Nanobody design against UPF0102 protein IPN73_08325

The target was the UPF0102 protein IPN73_08325 from a Saprospiraceae bacterium.

Target sequence: MKNPSTRQKGDRGEAIALEYLISSGYTILETNWSAHKAEIDIIAKEGDTLIFIEVKTRTSPTAPERAVTLRKQQLIASAASQYQELIDHNWAIRFDIITVNYYSPQNFNLEHFKDAFFPGL

Starting nanobody, numbered sequentially along the chain: QVQLQESGGGLVQPGGSLRLSCAASGSTSSISGNGWYRQAPGKQRELVAAIFKSGLALYADSVKGRFTISRDNAKNTVYLQMNSLKPEDTAVYYCTALVLSEQRDYWGQGTQVTVSS

The two are predicted to dock like this:
């Protein structure tokens, strides 16, 4: 695996996002799920809604960028469509961003932006 | 505040077992989840296992089936049972406690695990 998923290597921001989601009542379906051109950091359910989540982590005092580029949105949408077909999910979906910004080695600020982008279905 | 202390590291031959312990003190009722991370020389720190308040556990693919995380709430202690150890498991192992209400990520000092003949 020369293209090791940096998402699977124990990225602390992803672990924090997972803890947050589980504590908030979400069901985790996948982590670091790949479809040939894209990786989705977390796939979860809230009730009947299928949620595709991008996690952005920073270790600087600068607030994390919330935007997902148009190209990235298209890649995520393609992977999401493949996942929906895989599990035969034909109802509500949502694309979220979770940001984890470390402003010191142990202190972070987590924000959850629901319905953060609409990549065009 | 939470303080974490690891113990149980050491030298072990390939195929052997070790049990790491992580004793938590302080505001332990505020802990949302616990975990174990490791860092080998020259490598980035990586998740080994995590355990949530619900009792659900997650594992890195490289340790699945060999390592087991557990928690004894009465003792405020998290364990990592490591079986079928391999040389690539050699690392400093750190326990963690996440306190979501404080948005704070606590780490122990680490314990060395060396797997070598």
């Amino acid at each position: 695996m020369k293209n090791p998923s940096t998402r699977q290597k124990g990225d602390r921001g992803e672990a924090i996002a997972l803890e947050y989601l589980i504590s908030s009542g979400y069901t985790i379906l996948e982590t670091n799920w790949s479809a040939h051109k894209a990786e989705i950091d977390i796939i979860a359910k809230e009730g009947d809604t299928l949620i595709f989540i991008e996690v952005k982590t920073r270790t600087s005092p600068t607030a994390p960028e919330r935007a997902v580029t148009l190209r990235k949105q298209q890649l995520i949408a393609s992977a999401a469509s493949q996942y929906q077909e895989l599990i035969d999910h034909n109802w509500a979906i949502r694309f979220d961003i979770i940001t984890v910004n470390y402003y010191s080695p142990q202190n972070f600020n987590l924000e959850h932006f629901k319905d953060a982008f609409f990549p065009g279905l | 505040q939470v303080q974490l202390q690891e113990s149980g590291g050491g030298l072990v031959q390939p195929g052997g077992s070790l049990r790491l312990s992580c004793a938590a003190s302080g505001s332990t009722s505020s802990i949302s989840g616990n975990g174990w991370y490791r860092q080998a020389p020259g490598k980035q720190r990586e998740l080994v296992a995590a355990i949530f308040k619900s009792g659900l556990a997650l594992y890195a693919d490289s340790v699945k089936g060999r390592f087991t995380i557990s928690r004894d709430n009465a003792k405020n202690t998290v364990y990592l049972q490591m079986n079928s150890l391999k040389p690539e498991d050699t690392a400093v192992y750190y326990c963690t406690a996440l306190v979501l209400s404080e948005q704070r990520d606590y780490w122990g000092q680490g314990t060395q695990v060396t797997v070598s003949s």

All structures were modelled, so every effect on binding described here is a prediction rather than a measurement.

In step 1, A97->D sent computed binding sharply down. In the starting design, this CDR3 alanine only grazed target R12. Aspartate might have been expected to pair with the arginine, but the variant could not be placed reliably on the target. The position may have been too enclosed for a charged group.

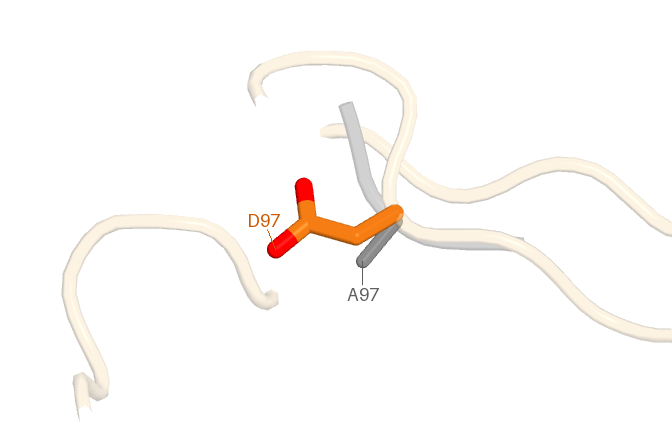
A97->D with the variant laid onto the earlier pose, old side chain gray and new one orange; target residues, blue in the close-ups, are too distant to be drawn here. Dashes in these pictures mark polar contacts in a single prediction; the text follows the consensus of the predictions, so the two can differ.

Step 2, L56->M, scored above the starting design and became the running best. The CDR2 leucine had hardly reached I22 on the target helix, whereas methionine rested against it. A longer, more flexible nonpolar side chain probably fitted this hydrophobic spot better.

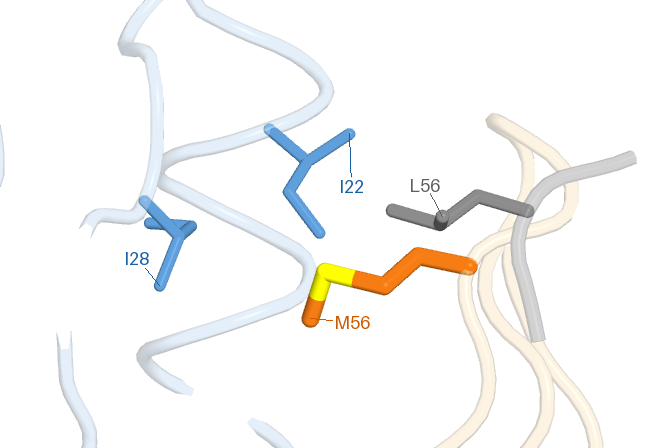
L56->M with target I22 and I28.

With F52->H in step 3, the design came out behind the running best in the prediction. The CDR2 phenylalanine had covered target L18, E19 and I22. Histidine kept E19 and I22 and formed a hydrogen bond to target S23, but left L18, and binder R104 lost its hydrogen bond to target Q106. The new polar contact apparently did not make up for these losses.

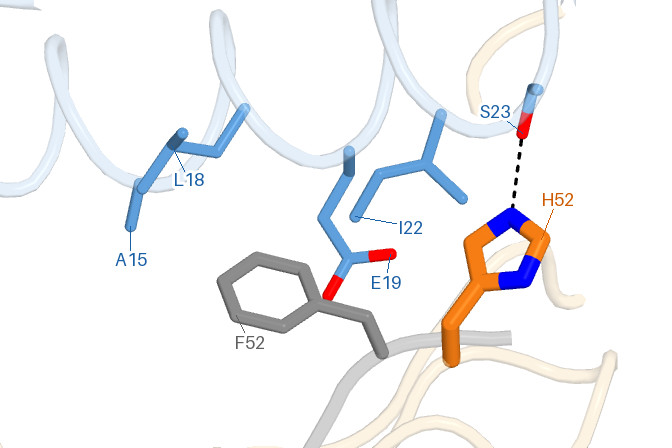
F52->H with target A15, L18, E19, I22 and S23.

Step 4 introduced L100->R, and computed binding fell steeply. The CDR3 leucine had lain against E19 and Y20 of the target helix. Although arginine could in principle pair with E19, no dependable pose emerged, suggesting that the site suited a compact nonpolar group better than a long, charged one.

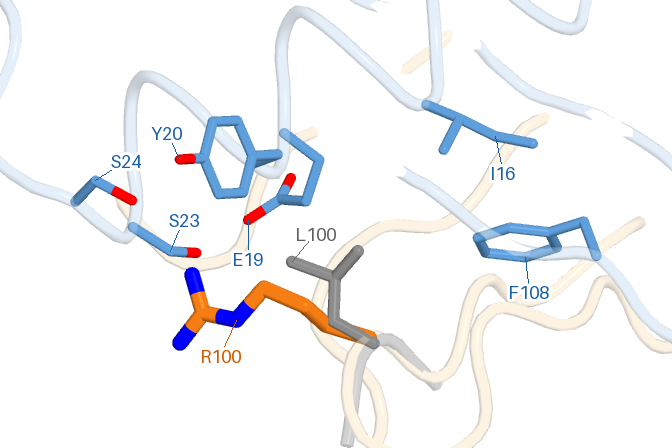
L100->R with the variant laid onto the earlier pose, showing target I16, E19, Y20, S23, S24 and F108.

S54->N, in step 5, came out ahead in the prediction and joined M56 in the running best. The CDR2 serine had only brushed target I22, and the larger asparagine made fuller contact. Binder L47, F52 and L58 also gained contacts with target G10, A15 and Q8, respectively, while binder T96 left target R12. The benefit may therefore have come partly from a small reseating of the nanobody.

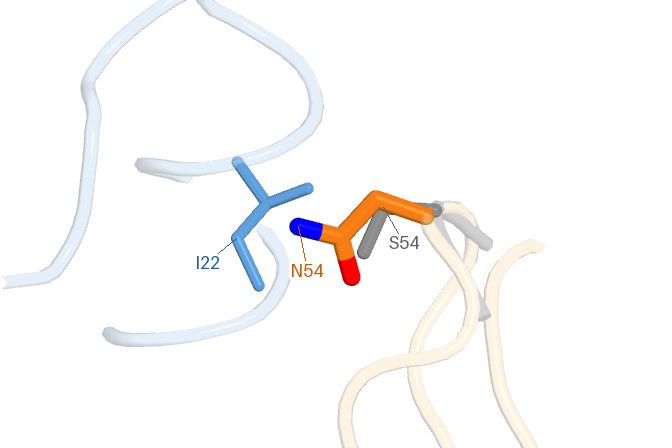
S54->N with target I22.

Step 6 combined Y59->H + Q103->I and scored far below the running best. In CDR2, the backbone hydrogen bond from Y59 to target Q8 disappeared. In CDR3, Q103 had lain against target F108 and hydrogen-bonded to the backbone of both F108 and L110 on a target strand; isoleucine kept only the packing. The contacts that binder L47, F52 and L58 had gained in step 5 were also lost. A branched nonpolar residue may have disturbed the pairing with the strand, but neither change was tested alone.

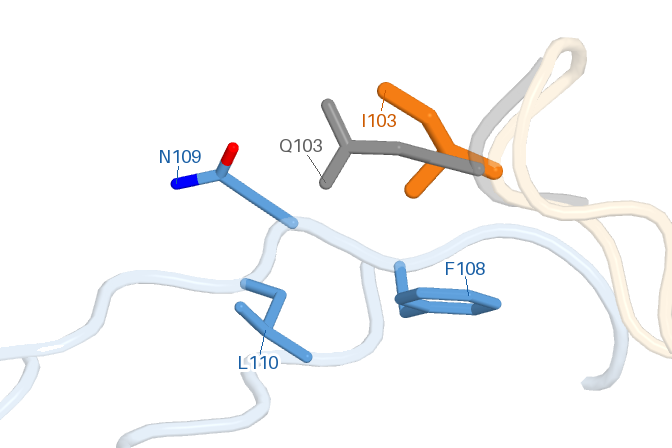
Q103->I with target F108, N109 and L110.

Computed binding went down with F52->V in step 7. Valine still touched target E19 and I22 but no longer A15 or L18. Binder L58 moved onto L18, and binder L58, Y59 and K64 all lost touch with target Q8. Nonpolar character alone seemed insufficient at position 52 without the breadth of the phenyl ring.

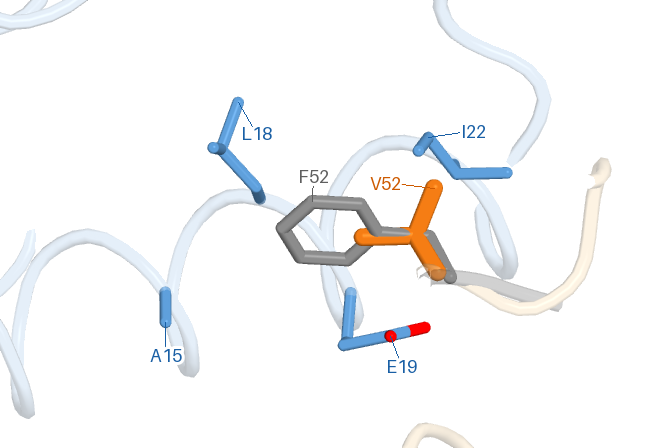
F52->V with target A15, L18, E19 and I22.

In step 8, Y59->F scored about level with the running best and was not kept. Phenylalanine made no lasting target contact, and both the backbone hydrogen bond to target Q8 and the contact of binder K64 with Q8 went. These interactions appeared to contribute little.

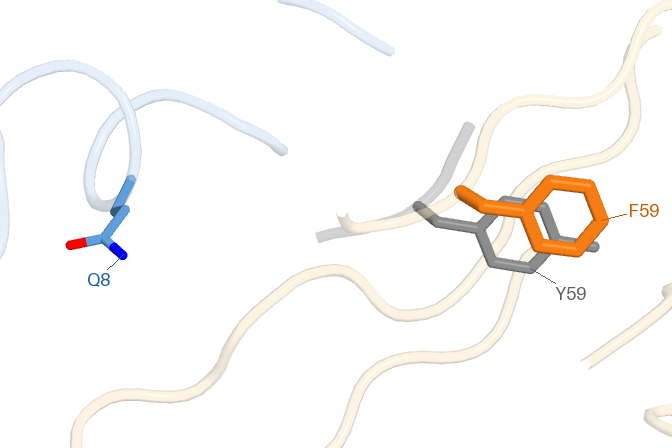
Y59->F with target Q8.

The change in step 9, L58->F, came out behind in the prediction. The CDR2 leucine had touched target Q8, while phenylalanine merely skimmed target T31, and binder Y59 and K64 again lost Q8. The rigid ring presumably found no surface to settle on, although the lost contacts alone did not explain the decline.

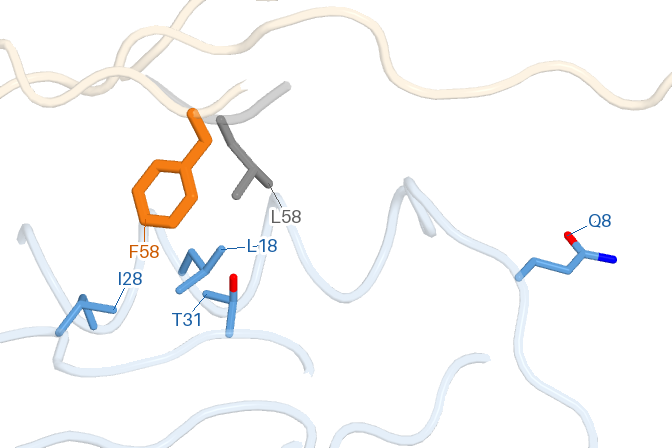
L58->F with target Q8, L18, I28 and T31.

Step 10, F52->K, scored far below the running best. Of the four-residue stretch that phenylalanine had covered, lysine reached only target I22, and it formed no salt bridge with nearby E19. Binder S32 and K53 lost their hold on target E19, and binder L47 left target G10. New contacts from binder T96, R104 and D105 to target R12, N107 and F108 did not compensate. A slim, charged chain was probably a poor cover for this largely nonpolar patch.

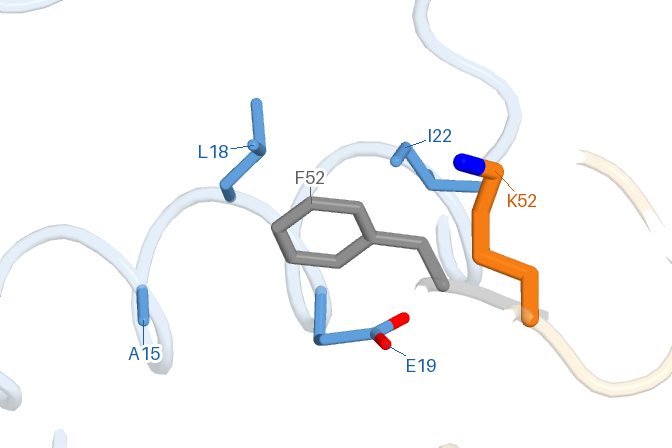
F52->K with target A15, L18, E19 and I22.

Y59->R left computed binding essentially unchanged in step 11 and was not carried forward. Arginine found no stable partner, and binder positions 58, 59 and 64 all parted from target Q8, while binder T96 and D105 picked up target R12 and F108. With two very different replacements tolerated, position 59 looked peripheral.

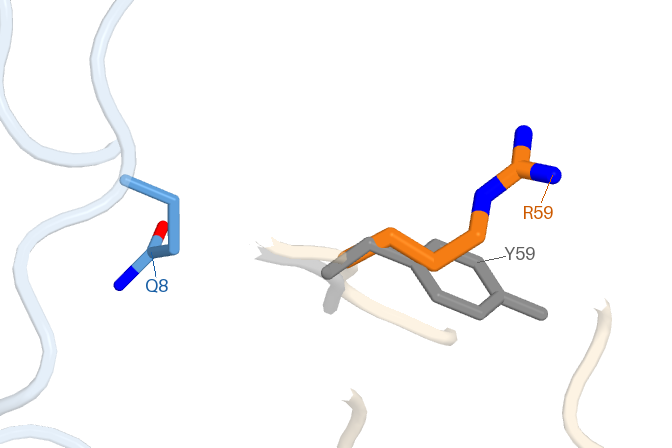
Y59->R with target Q8.

Step 12 made the change Q103->G, which roughly tied with the running best in the prediction and was set aside. Glycine preserved the backbone hydrogen bond with target F108 but gave up the packing there and the bond to target L110. Binder L47 also left target G10, and binder L58 and Y59 left target Q8. Backbone pairing thus seemed to matter more than the glutamine side chain, consistent with its loss in step 6.

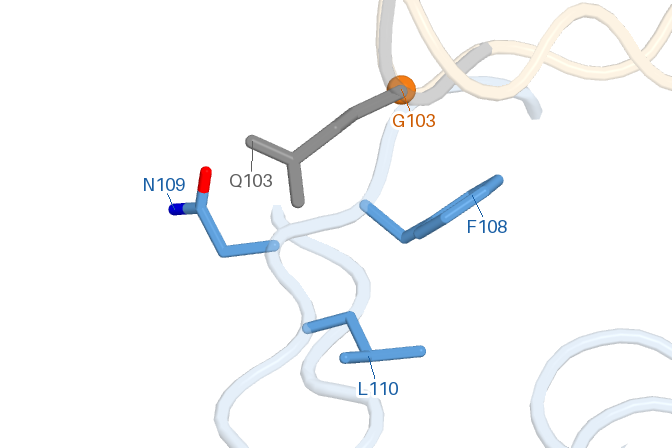
Q103->G with target F108, N109 and L110.

In step 13, L100->N lowered computed binding greatly. The nanobody took a different pose, with asparagine touching target H36 and hydrogen-bonding to target S78 and Q82, away from the leucine's partners E19 and Y20. As with arginine, a polar replacement failed to retain the original pose, pointing to the leucine as a hydrophobic anchor.

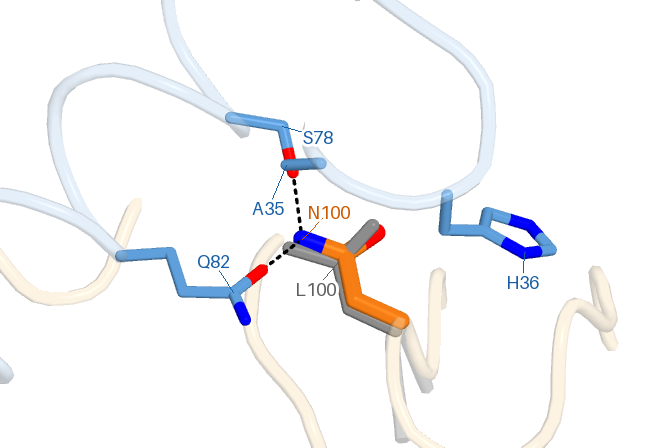
L100->N with the old binder laid onto the new pose, showing target A35, H36, S78 and Q82.

R104->Y, in step 14, came out far behind in the prediction. The CDR3 arginine had hydrogen-bonded to Q106 in a target loop and lain along Q106 and N107. The variant adopted another pose, in which tyrosine scarcely reached target K37. A stiff ring may have been unable to follow the loop as the flexible arginine did.

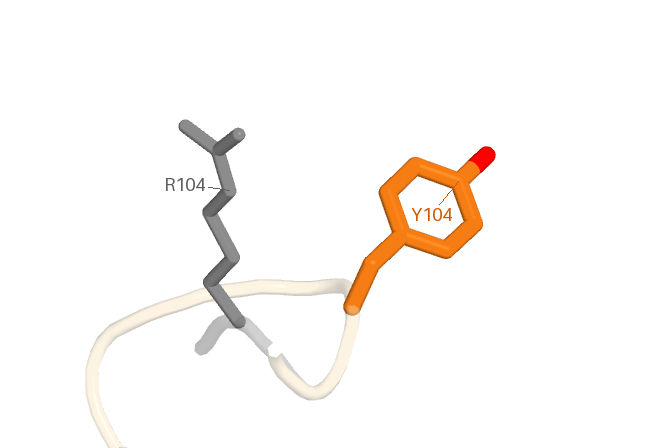
R104->Y with the old binder laid onto the new pose and no target residue near enough to be drawn.

For R104->D in step 15, computed binding went down. The pose again changed, and the short, acidic side chain held no persistent target contact. Both replacements suggested that arginine helped position CDR3, but the contacts did not show why aspartate cost less than tyrosine.

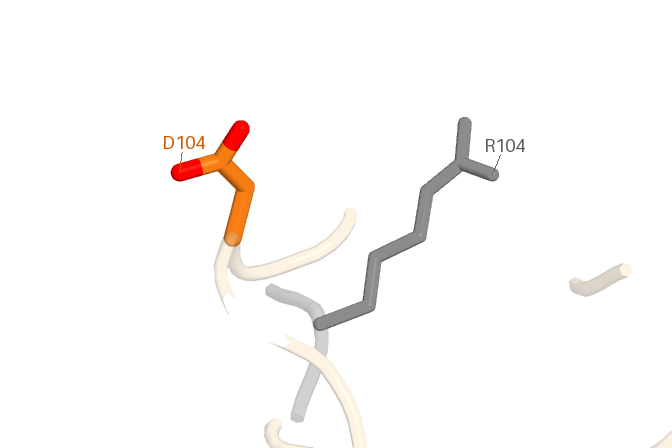
R104->D with the old binder laid onto the new pose and no target residue near enough to be drawn.

Step 16, F52->P, scored far below the running best. Proline touched target E19 and I22 but not A15 or L18. As with lysine, binder S32 and K53 lost target E19 and binder L47 lost target G10, while binder D105 gained target F108. Besides covering less of the helix, proline may have distorted the CDR2 backbone.

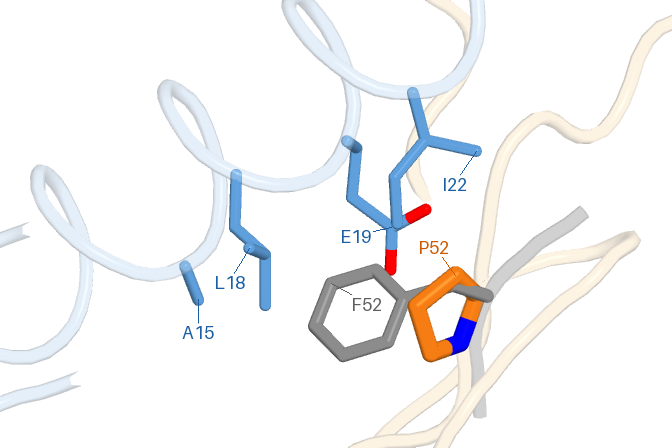
F52->P with target A15, L18, E19 and I22.

With L58->K + D105->E in step 17, computed binding went up, and the pair entered the running best. In place of the leucine's contact with target Q8, K58 formed a salt bridge with target E14, lay along target L18 and T31, and hydrogen-bonded to target N32. Lysine suited this mixed surface by offering a nonpolar stem and a charged tip. In CDR3, E105 kept the backbone hydrogen bond with target Q106 and traded the aspartate's bond to target Y102 for a salt bridge with target R12. Aspartate had made that bridge in the starting design but had since lost it, and glutamate's extra length may have restored the reach. Binder L47 lost target G10, and binder Y59 and K64 lost target Q8. Neither change was isolated, so the gain could not be assigned to either.

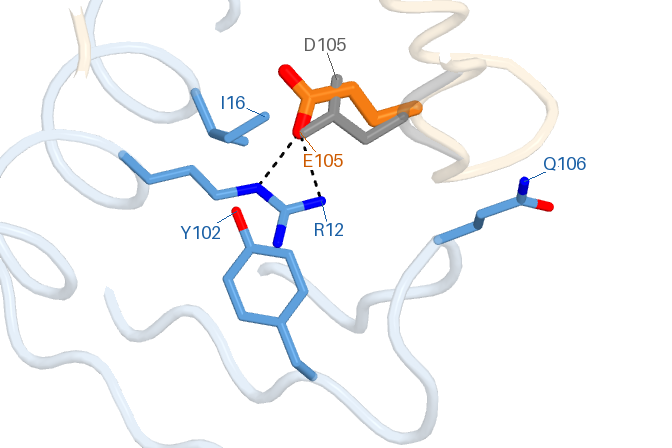
D105->E with target R12, I16, Y102 and Q106.

The best design overall carried S54->N + L56->M + L58->K + D105->E and came out far ahead of the start in the prediction. Its interface was modelled with confidence, and M56 now rested on target I28.

Final sequence: QVQLQESGGGLVQPGGSLRLSCAASGSTSSISGNGWYRQAPGKQRELVAAIFKNGMAKYADSVKGRFTISRDNAKNTVYLQMNSLKPEDTAVYYCTALVLSEQREYWGQGTQVTVSS

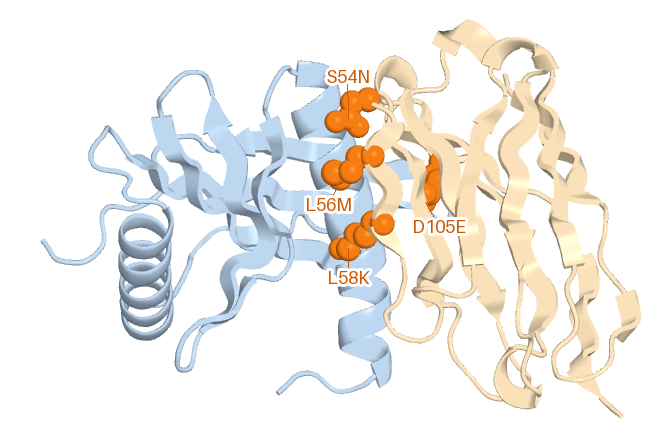
The final complex, with the target in pale blue, the binder in pale orange and side chains that differ from the start as orange spheres.

Overall, the predictions favored a binder that covered the target helix with nonpolar side chains: a broad aromatic ring at position 52 over target A15, L18, E19 and I22, and leucine at 100 against target E19 and Y20. Binder L98 lay between the helix and target F108, and framework Y37 and W107 met target R12, though these were never varied. Around this core, asparagine at 54 and methionine at 56 were preferred for reaching target I22 and I28. Lysine at 58 and glutamate at 105, facing target E14 and R12, were favored as a pair. CDR3 did best with arginine at 104 beside target Q106 and with the backbone at 103 paired to target F108.

The predictions tolerated phenylalanine or arginine at 59 and glycine at 103. They disfavored smaller or charged residues at 52, polar residues at 100, aspartate at 97, phenylalanine at 58, tyrosine or aspartate at 104, and histidine at 59 combined with isoleucine at 103.